# Tuning a nanobody against a tautomerase-like protein

The target is a tautomerase-like protein from Actinomycetes, possibly a single domain of it: MPTITIDTPAPRPARRRAIAVRLTRWFADRGVDPAHVVIRFVDTGADTVFTGAVPVDALVRDADALPFASVTCCVGPDRDEWFRADLADEIAAALRVTEQTPFVHLEFRPTAPSLVYFARRGRLVRADQPGSPQKQGNQNR

The binder starts as this nanobody: QVQLQESGGGLVQAGGSLRLSCAVSGITASDYFMYWYRQAPGKQRELVAIIATSGGTDYADSAKGRFTISRDNTKNTVYLQMDNLKPEDTAVYYCNALGPGKDYWGQGTQVTVSS

Modelled complex:
């Protein structure tokens, strides 16, 4: 059950929707149930993210582009380096990272499906057990 | 064989209404995320509406308040009710079914809104 958290100055709602749909389709093409893809935007302002002891907003010059992004990707531990590289490229494209974007940071956090819970009928249940008509290869989806 | 067949397009005057249908065969529509997309000449294809497997819906800003996506599970059919149509709604409308490793598209139906 992949979760992508995007810390960046909030895009307009239409832009957020476009990014979420694009990334959800990317995962679905690779066998992930679209209902299990979580895309979360965190509106992140000035003086919040620092690199080299300076705020990342201080690195922005002449840009109409994405000012910065800090991205956390929780994906299954059985995903290989090719999957991670391809996902990083897709996220960069979806966010419209360009050479004018002075700071982009992306971190993968391997997260087993047994460590993920979701609400069902008022209870939190493991993602890899109940209501999952699951093939046991699901972390490689 | 999976087939998505759109119908219900045509020519309509501005302010009018149309209901598009997507007849689904070979899969159960309620097992898939169902989308309506549209593409106007010279423009990129854009999202119009979504109905998730849960029955939850979402809309592009251009469609909110005017368009309604729905699903009839007994007919295995997805609908797009389009009200208060505008010339900028003129496009080919596509039905799409998305699931794990599955991405099915219809051939599209033309909607033309005259002023």
């Amino acid at each position: 059950m992949p979760t992508i958290t995007i810390d960046t100055p909030a895009p307009r709602p239409a832009r957020r929707r476009a990014i979420a749909v694009r990334l959800t389709r990317w995962f679905a093409d690779r066998g992930v149930d679209p209902a299990h893809v979580v895309i979360r935007f965190v509106d992140t302002g000035a003086d919040t993210v620092f690199t080299g002891a300076v705020p990342v907003d201080a690195l922005v010059r002449d840009a109409d582009a994405l000012p910065f992004a800090s991205v956390t990707c929780c994906v299954g531990p059985d995903r290989d380096e090719w999957f991670r590289a391809d996902l990083a490229d897709e996220i960069a494209a979806a966010l419209r990272v360009t050479e004018q974007t002075p700071f982009v940071h992306l971190e993968f956090r391997p997260t087993a499906p047994s460590l993920v819970y979701f609400a069902r009928r008022g209870r939190l249940v493991r993602a890899d057990q109940p209501g999952s008509p699951q093939k046991q290869g699901n972390q490689n989806r | 064989q999976v087939q998505l067949q759109e119908s219900g397009g045509g020519l309509v005057q501005a302010g009018g209404s149309l209901r598009l249908s997507c007849a689904v065969s070979g899969i159960t529509a309620s097992d898939y995320f169902m989308y309506w997309y549209r593409q106007a000449p010279g423009k990129q294809r854009e999202l119009v509406a979504i109905i998730a497997t849960s029955g939850g819906t979402d809309y592009a800003d251009s469609a909110k308040g005017r368009f309604t996506i729905s699903r009839d599970n007994t007919k295995n059919t997805v609908y797009l009710q389009m009200d208060n149509l505008k010339p900028e709604d003129t496009a080919v409308y596509y039905c799409n079914a998305l699931g794990p490793g599955k991405d099915y598209w219809g051939q599209g139906t033309q909607v033309t809104v005259s002023s």

The site spans the target's helical residues A14, R17, V21, R25, A28, D29, R30, P34 and A35, plus loop residues G31, V32 and D33. Every structure and binding outcome here is computed, and none is measured.

Substitutions are always in the nanobody, numbered sequentially rather than by an antibody scheme. Each candidate is built from and compared with the reference, the best design so far.

## 1. What does S54->N do?

S54, in CDR2, has no lasting contact with the target. The substitution is predicted to diminish binding. N54 makes no contact either, while framework residue Y37 loses its hydrogen bond to the target's R25, so the cost may be indirect.

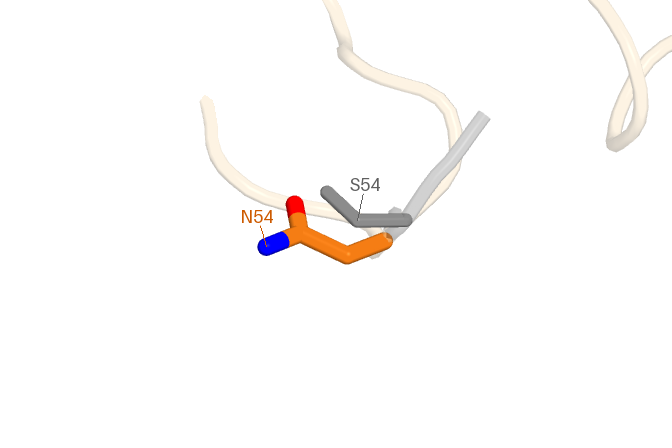
S54->N, with no target residue near enough to draw; close-ups show old side chains in gray, new ones in orange and target residues in blue. Each close-up shows one of several predicted models, with close polar atoms joined by dashes; the text counts only contacts that most of the models share.

## 2. How do F33->D and N96->P fare?

F33, in CDR1, rests against the target's P34 and A35, while N96, in CDR3, hydrogen-bonds to its R25. Computed binding drops sharply, leaving no reliable placement. Aspartate suits a nonpolar patch poorly and proline lacks asparagine's side-chain amide, so either could be responsible.

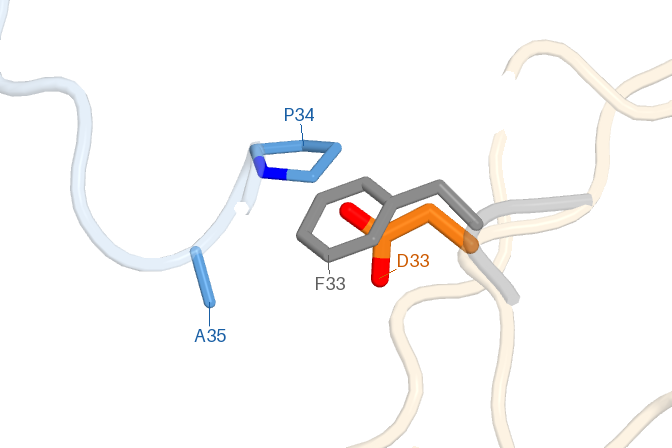
F33->D overlaid on the reference pose, with target P34 and A35.

## 3. What about L98->Y with D103->E?

In CDR3, L98 nestles against the target's R25, A28 and P34. D103 forms a salt bridge with R25 but lies near the target's negative D29. The pair brings a large predicted loss and an uncertain pose. Tyrosine may be too bulky, though the longer acid could also contribute.

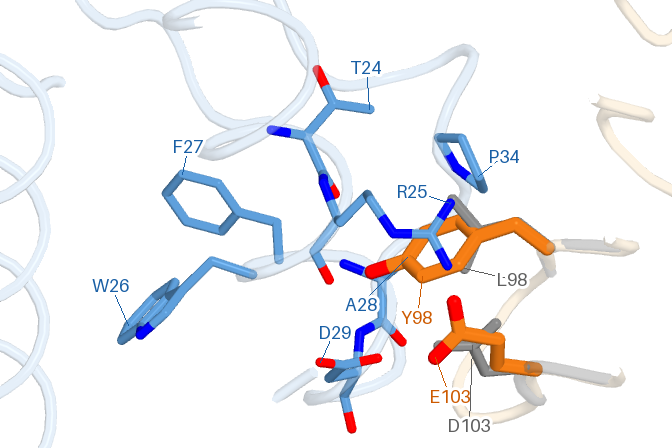
L98->Y and D103->E overlaid on the reference pose, with target T24 through D29 and P34.

## 4. What happens with F33->R and G99->R?

F33 covers the target's P34 and A35, and G99, in CDR3, only grazes A28 and P34. The predicted effect is strongly negative, with no dependable pose. Long, charged side chains may suit this nonpolar patch badly, but their effects cannot be separated.

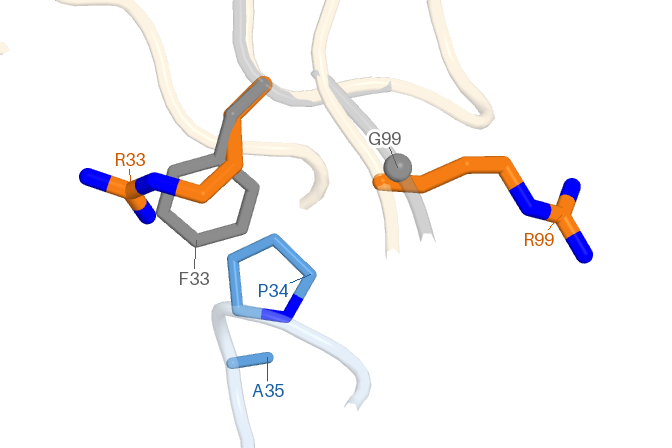
F33->R and G99->R overlaid on the reference pose, with target P34 and A35.

## 5. What does L98->A change?

This shortens the side chain lying against the target's R25, A28 and P34. It is expected to hurt badly, and the complex no longer settles convincingly. As the only substitution, it suggests that leucine's nonpolar bulk fills an important space.

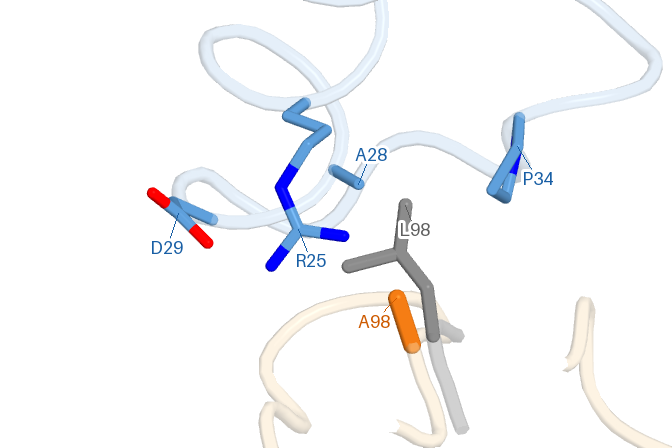
L98->A, with target R25, A28, D29 and P34.

## 6. How does G99->W fare?

G99 brushes the target's A28 and P34. Computed binding goes far down, and the binder's position becomes uncertain. Tryptophan may crowd the interface, or the loop may need glycine's backbone freedom.

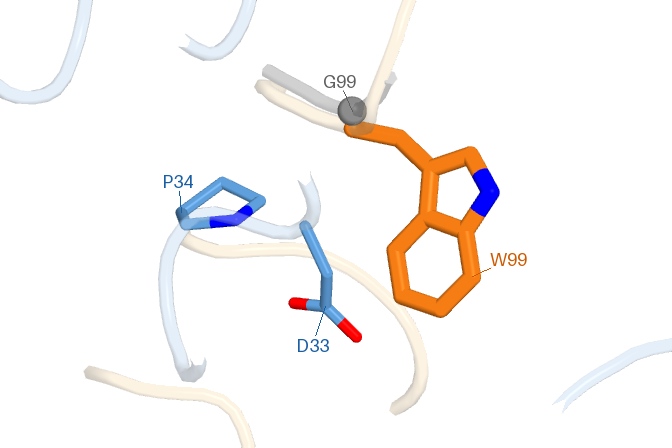
G99->W, with target D33 and P34.

## 7. What does A29->V do?

The binder's A29, in CDR1, has no consistent target contact. Predicted binding is essentially unchanged, so the reference stays. Valine does not engage the target either, which probably explains the indifference.

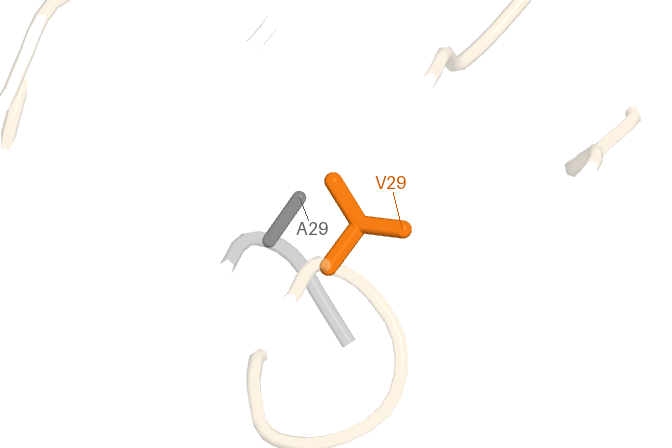
A29->V, with no target residue near enough to draw.

## 8. What follows from Y59->P and G99->R?

Y59, in CDR2, hydrogen-bonds through its backbone to the target's R17, and G99 skims A28 and P34. The result is a predicted loss.

P59 makes no lasting contact, and R99 just reaches A28. The binder's P100 gains packing against P34, but its Y37 loses the bond to R25 and its L47 parts from R17. Proline may distort the backbone facing R17, although R99 could share the blame.

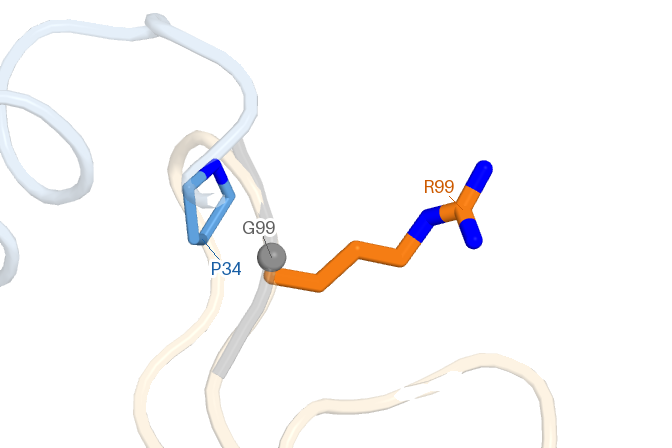
G99->R, with target P34.

## 9. What about F33->L with G99->L?

F33 lies against the target's P34 and A35, with G99 lightly touching A28 and P34. The pair is predicted to diminish binding, and no trustworthy pose emerges. Leucine may fail to match the aromatic ring's fit, restrict the loop at 99, or both.

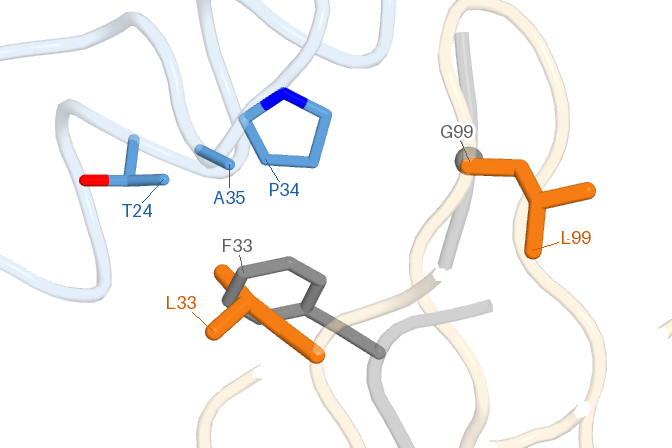
F33->L and G99->L, with target T24, P34 and A35.

## 10. What happens with L98->G?

This removes the side chain that meets the target's R25, A28 and P34. The predicted loss is large, with no credible placement. As with alanine, missing packing is the likely cause, and glycine may also loosen the loop.

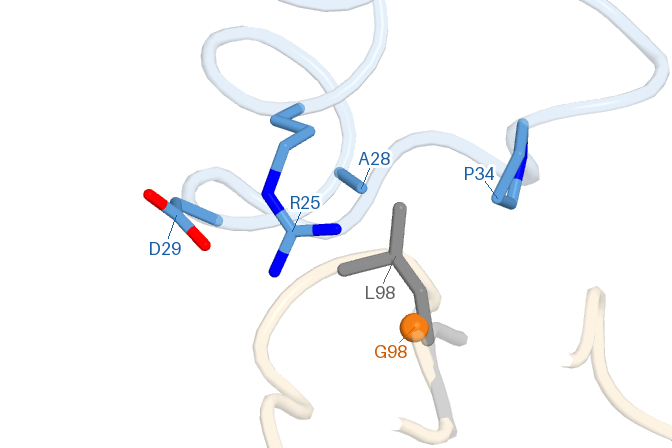
L98->G overlaid on the reference pose, with target R25, A28, D29 and P34.

## 11. How do G101->R and D103->N fare?

G101, in CDR3, shares a backbone-to-backbone hydrogen bond with the target's A28. D103 pairs with R25 while sitting near the like-charged D29. Together the substitutions are predicted to boost binding, and this candidate becomes the reference.

R101 keeps the A28 bond, lies along the target's R30 and G31, and hydrogen-bonds to R30's backbone. N103 trades the salt bridge for a hydrogen bond to R25 and no longer presents a negative charge to D29. Added contact, relieved repulsion or both could explain the gain.

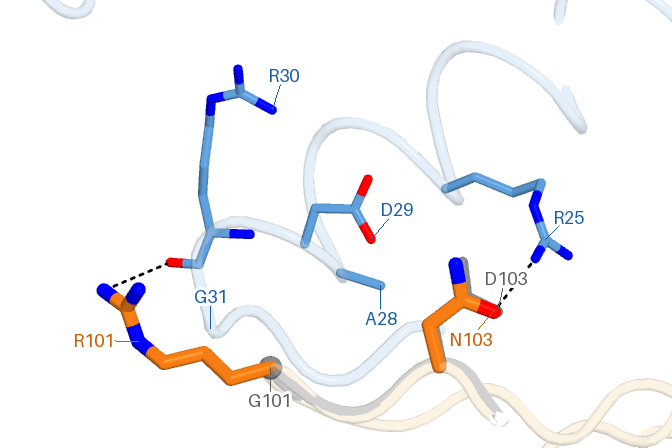
G101->R and D103->N, with target R25, A28, D29, R30 and G31.

## 12. What does I50->L change?

I50, in CDR2, makes glancing contact with the target's V21. Computed binding goes up, and L50 is carried forward. It still only grazes V21, and the binder's L98 loses its packing against P34, so the contacts do not explain the gain.

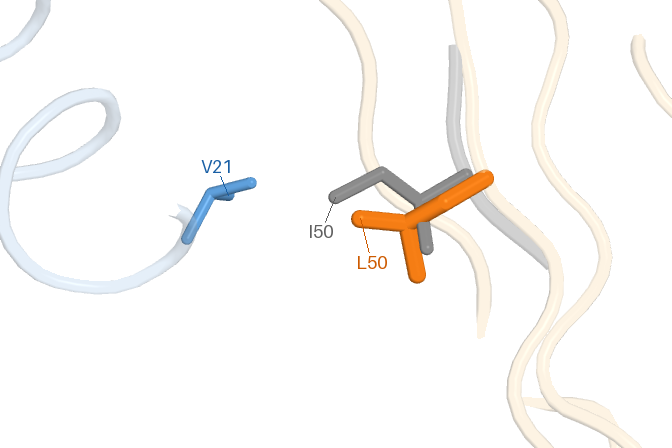
I50->L, with target V21.

## 13. What about P100->M with R101->V?

P100, in CDR3, sits against the target's G31, V32 and D33, while R101 engages A28, R30 and G31. The pair is expected to hurt greatly, and the pose becomes unreliable. Losing proline's rigidity or adding a branched valine could each reshape the loop.

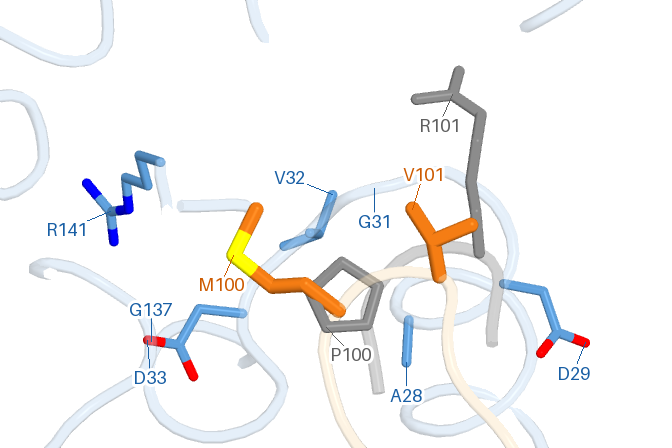
P100->M and R101->V, with target A28, D29, G31, V32, D33, G137 and R141.

## 14. What does A29->V do in this reference?

The binder's A29 still has no regular contact with the target. Once again the predicted effect is neutral, and the substitution is not kept. V29 likewise stays out of the interface.

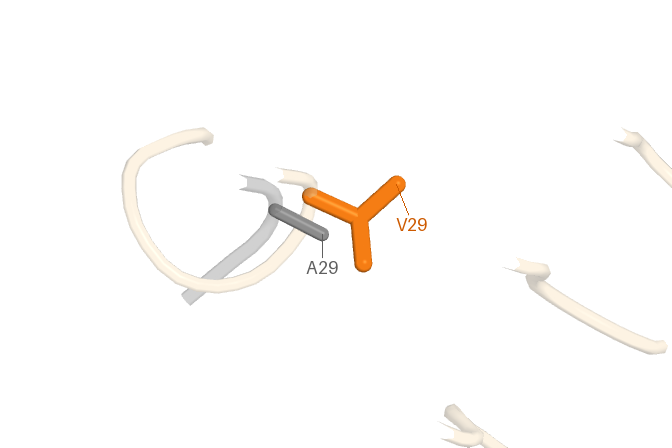
A29->V, with no target residue close enough to show.

## 15. What follows from Y35->Q and P100->G?

Y35, in CDR1, lightly touches the target's V21 and R25, and P100 meets its G31, V32 and D33. Computed binding falls steeply, without a convincing pose. Both candidates that replace P100 suffer large predicted losses, suggesting its ring matters, but each carries another substitution.

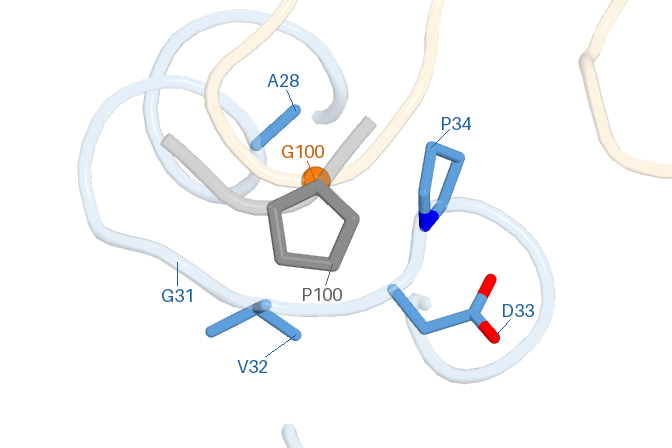
P100->G, with target A28, G31, V32, D33 and P34.

## 16. How do T53->F and N103->W fare?

T53, in CDR2, skims the target's A35, and N103 hydrogen-bonds to R25. The predicted effect is strongly negative, leaving the placement in doubt. Either aromatic side chain might crowd the interface, and tryptophan may also break the R25 bond.

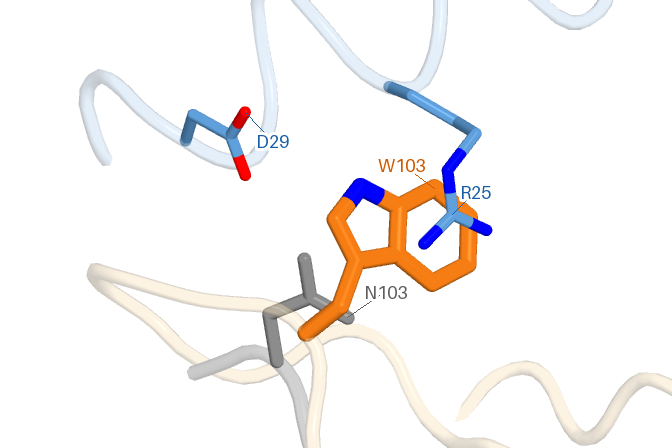
N103->W overlaid on the reference pose, with target R25 and D29.

## 17. What happens with Y32->F and Y35->F?

In CDR1, Y32 has no persistent target contact, while Y35 brushes the target's V21 and R25. The pair gives a predicted gain and becomes the reference.

F32 stays clear of the target and F35 keeps the same light touch, so the contacts offer no explanation. Dropping a hydroxyl near nonpolar V21 might help, but neither substitution is tested alone.

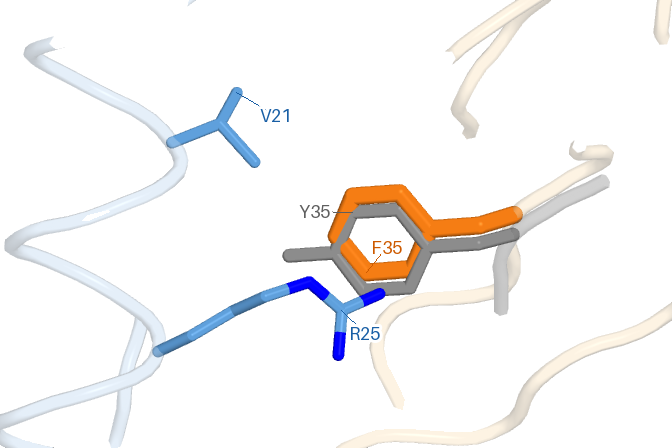
Y35->F, with target V21 and R25.

## 18. What does R101->Q change?

R101 hydrogen-bonds to the backbones of the target's A28 and R30 and rests along R30 and G31. Computed binding holds about level, so arginine stays.

Q101 keeps the A28 bond and the packing but loses the R30 bond. That bond and the positive charge therefore seem dispensable.

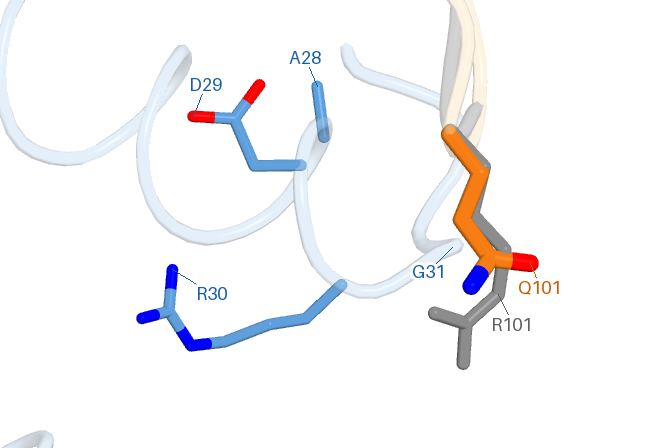
R101->Q, with target A28, D29, R30 and G31.

## What this target wants

The best design is candidate 17, carrying Y32->F, Y35->F, I50->L, G101->R and D103->N. Its predicted binding is far better than the starting nanobody's, and its interface is modelled with confidence.

Its sequence is: QVQLQESGGGLVQAGGSLRLSCAVSGITASDFFMFWYRQAPGKQRELVALIATSGGTDYADSAKGRFTISRDNTKNTVYLQMDNLKPEDTAVYYCNALGPRKNYWGQGTQVTVSS

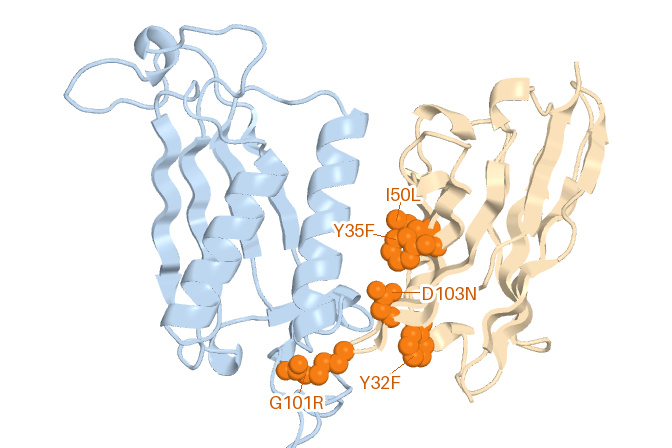
The final complex, with the target in pale blue, the binder in pale orange and side chains that differ from the start as orange spheres.

The predictions favor a close-fitting CDR3. The clearest requirement is a medium-sized nonpolar side chain at 98, where leucine meets the target's R25 and A28. They also favor glycine at 99, proline at 100 against the target's G31 through P34, and a long polar side chain at 101, arginine or glutamine, along R30 and G31.

In the final model, the binder's F33 covers the target's P34 and A35, and N96 hydrogen-bonds to R25. The target's R17 is held by salt bridges from D58 and D61, the backbone of Y59 and packing from L47. Leucine at 50 is preferred, while neutral N103 and the phenylalanines at 32 and 35 are supported only as parts of paired substitutions.

Above all, the predictions argue against shrinking L98 or putting tryptophan at 99. With less certainty, since these come from pairs, they discourage replacing F33 or P100, introducing proline at 59 or 96, and adding aromatic bulk at 53, 98 or 103.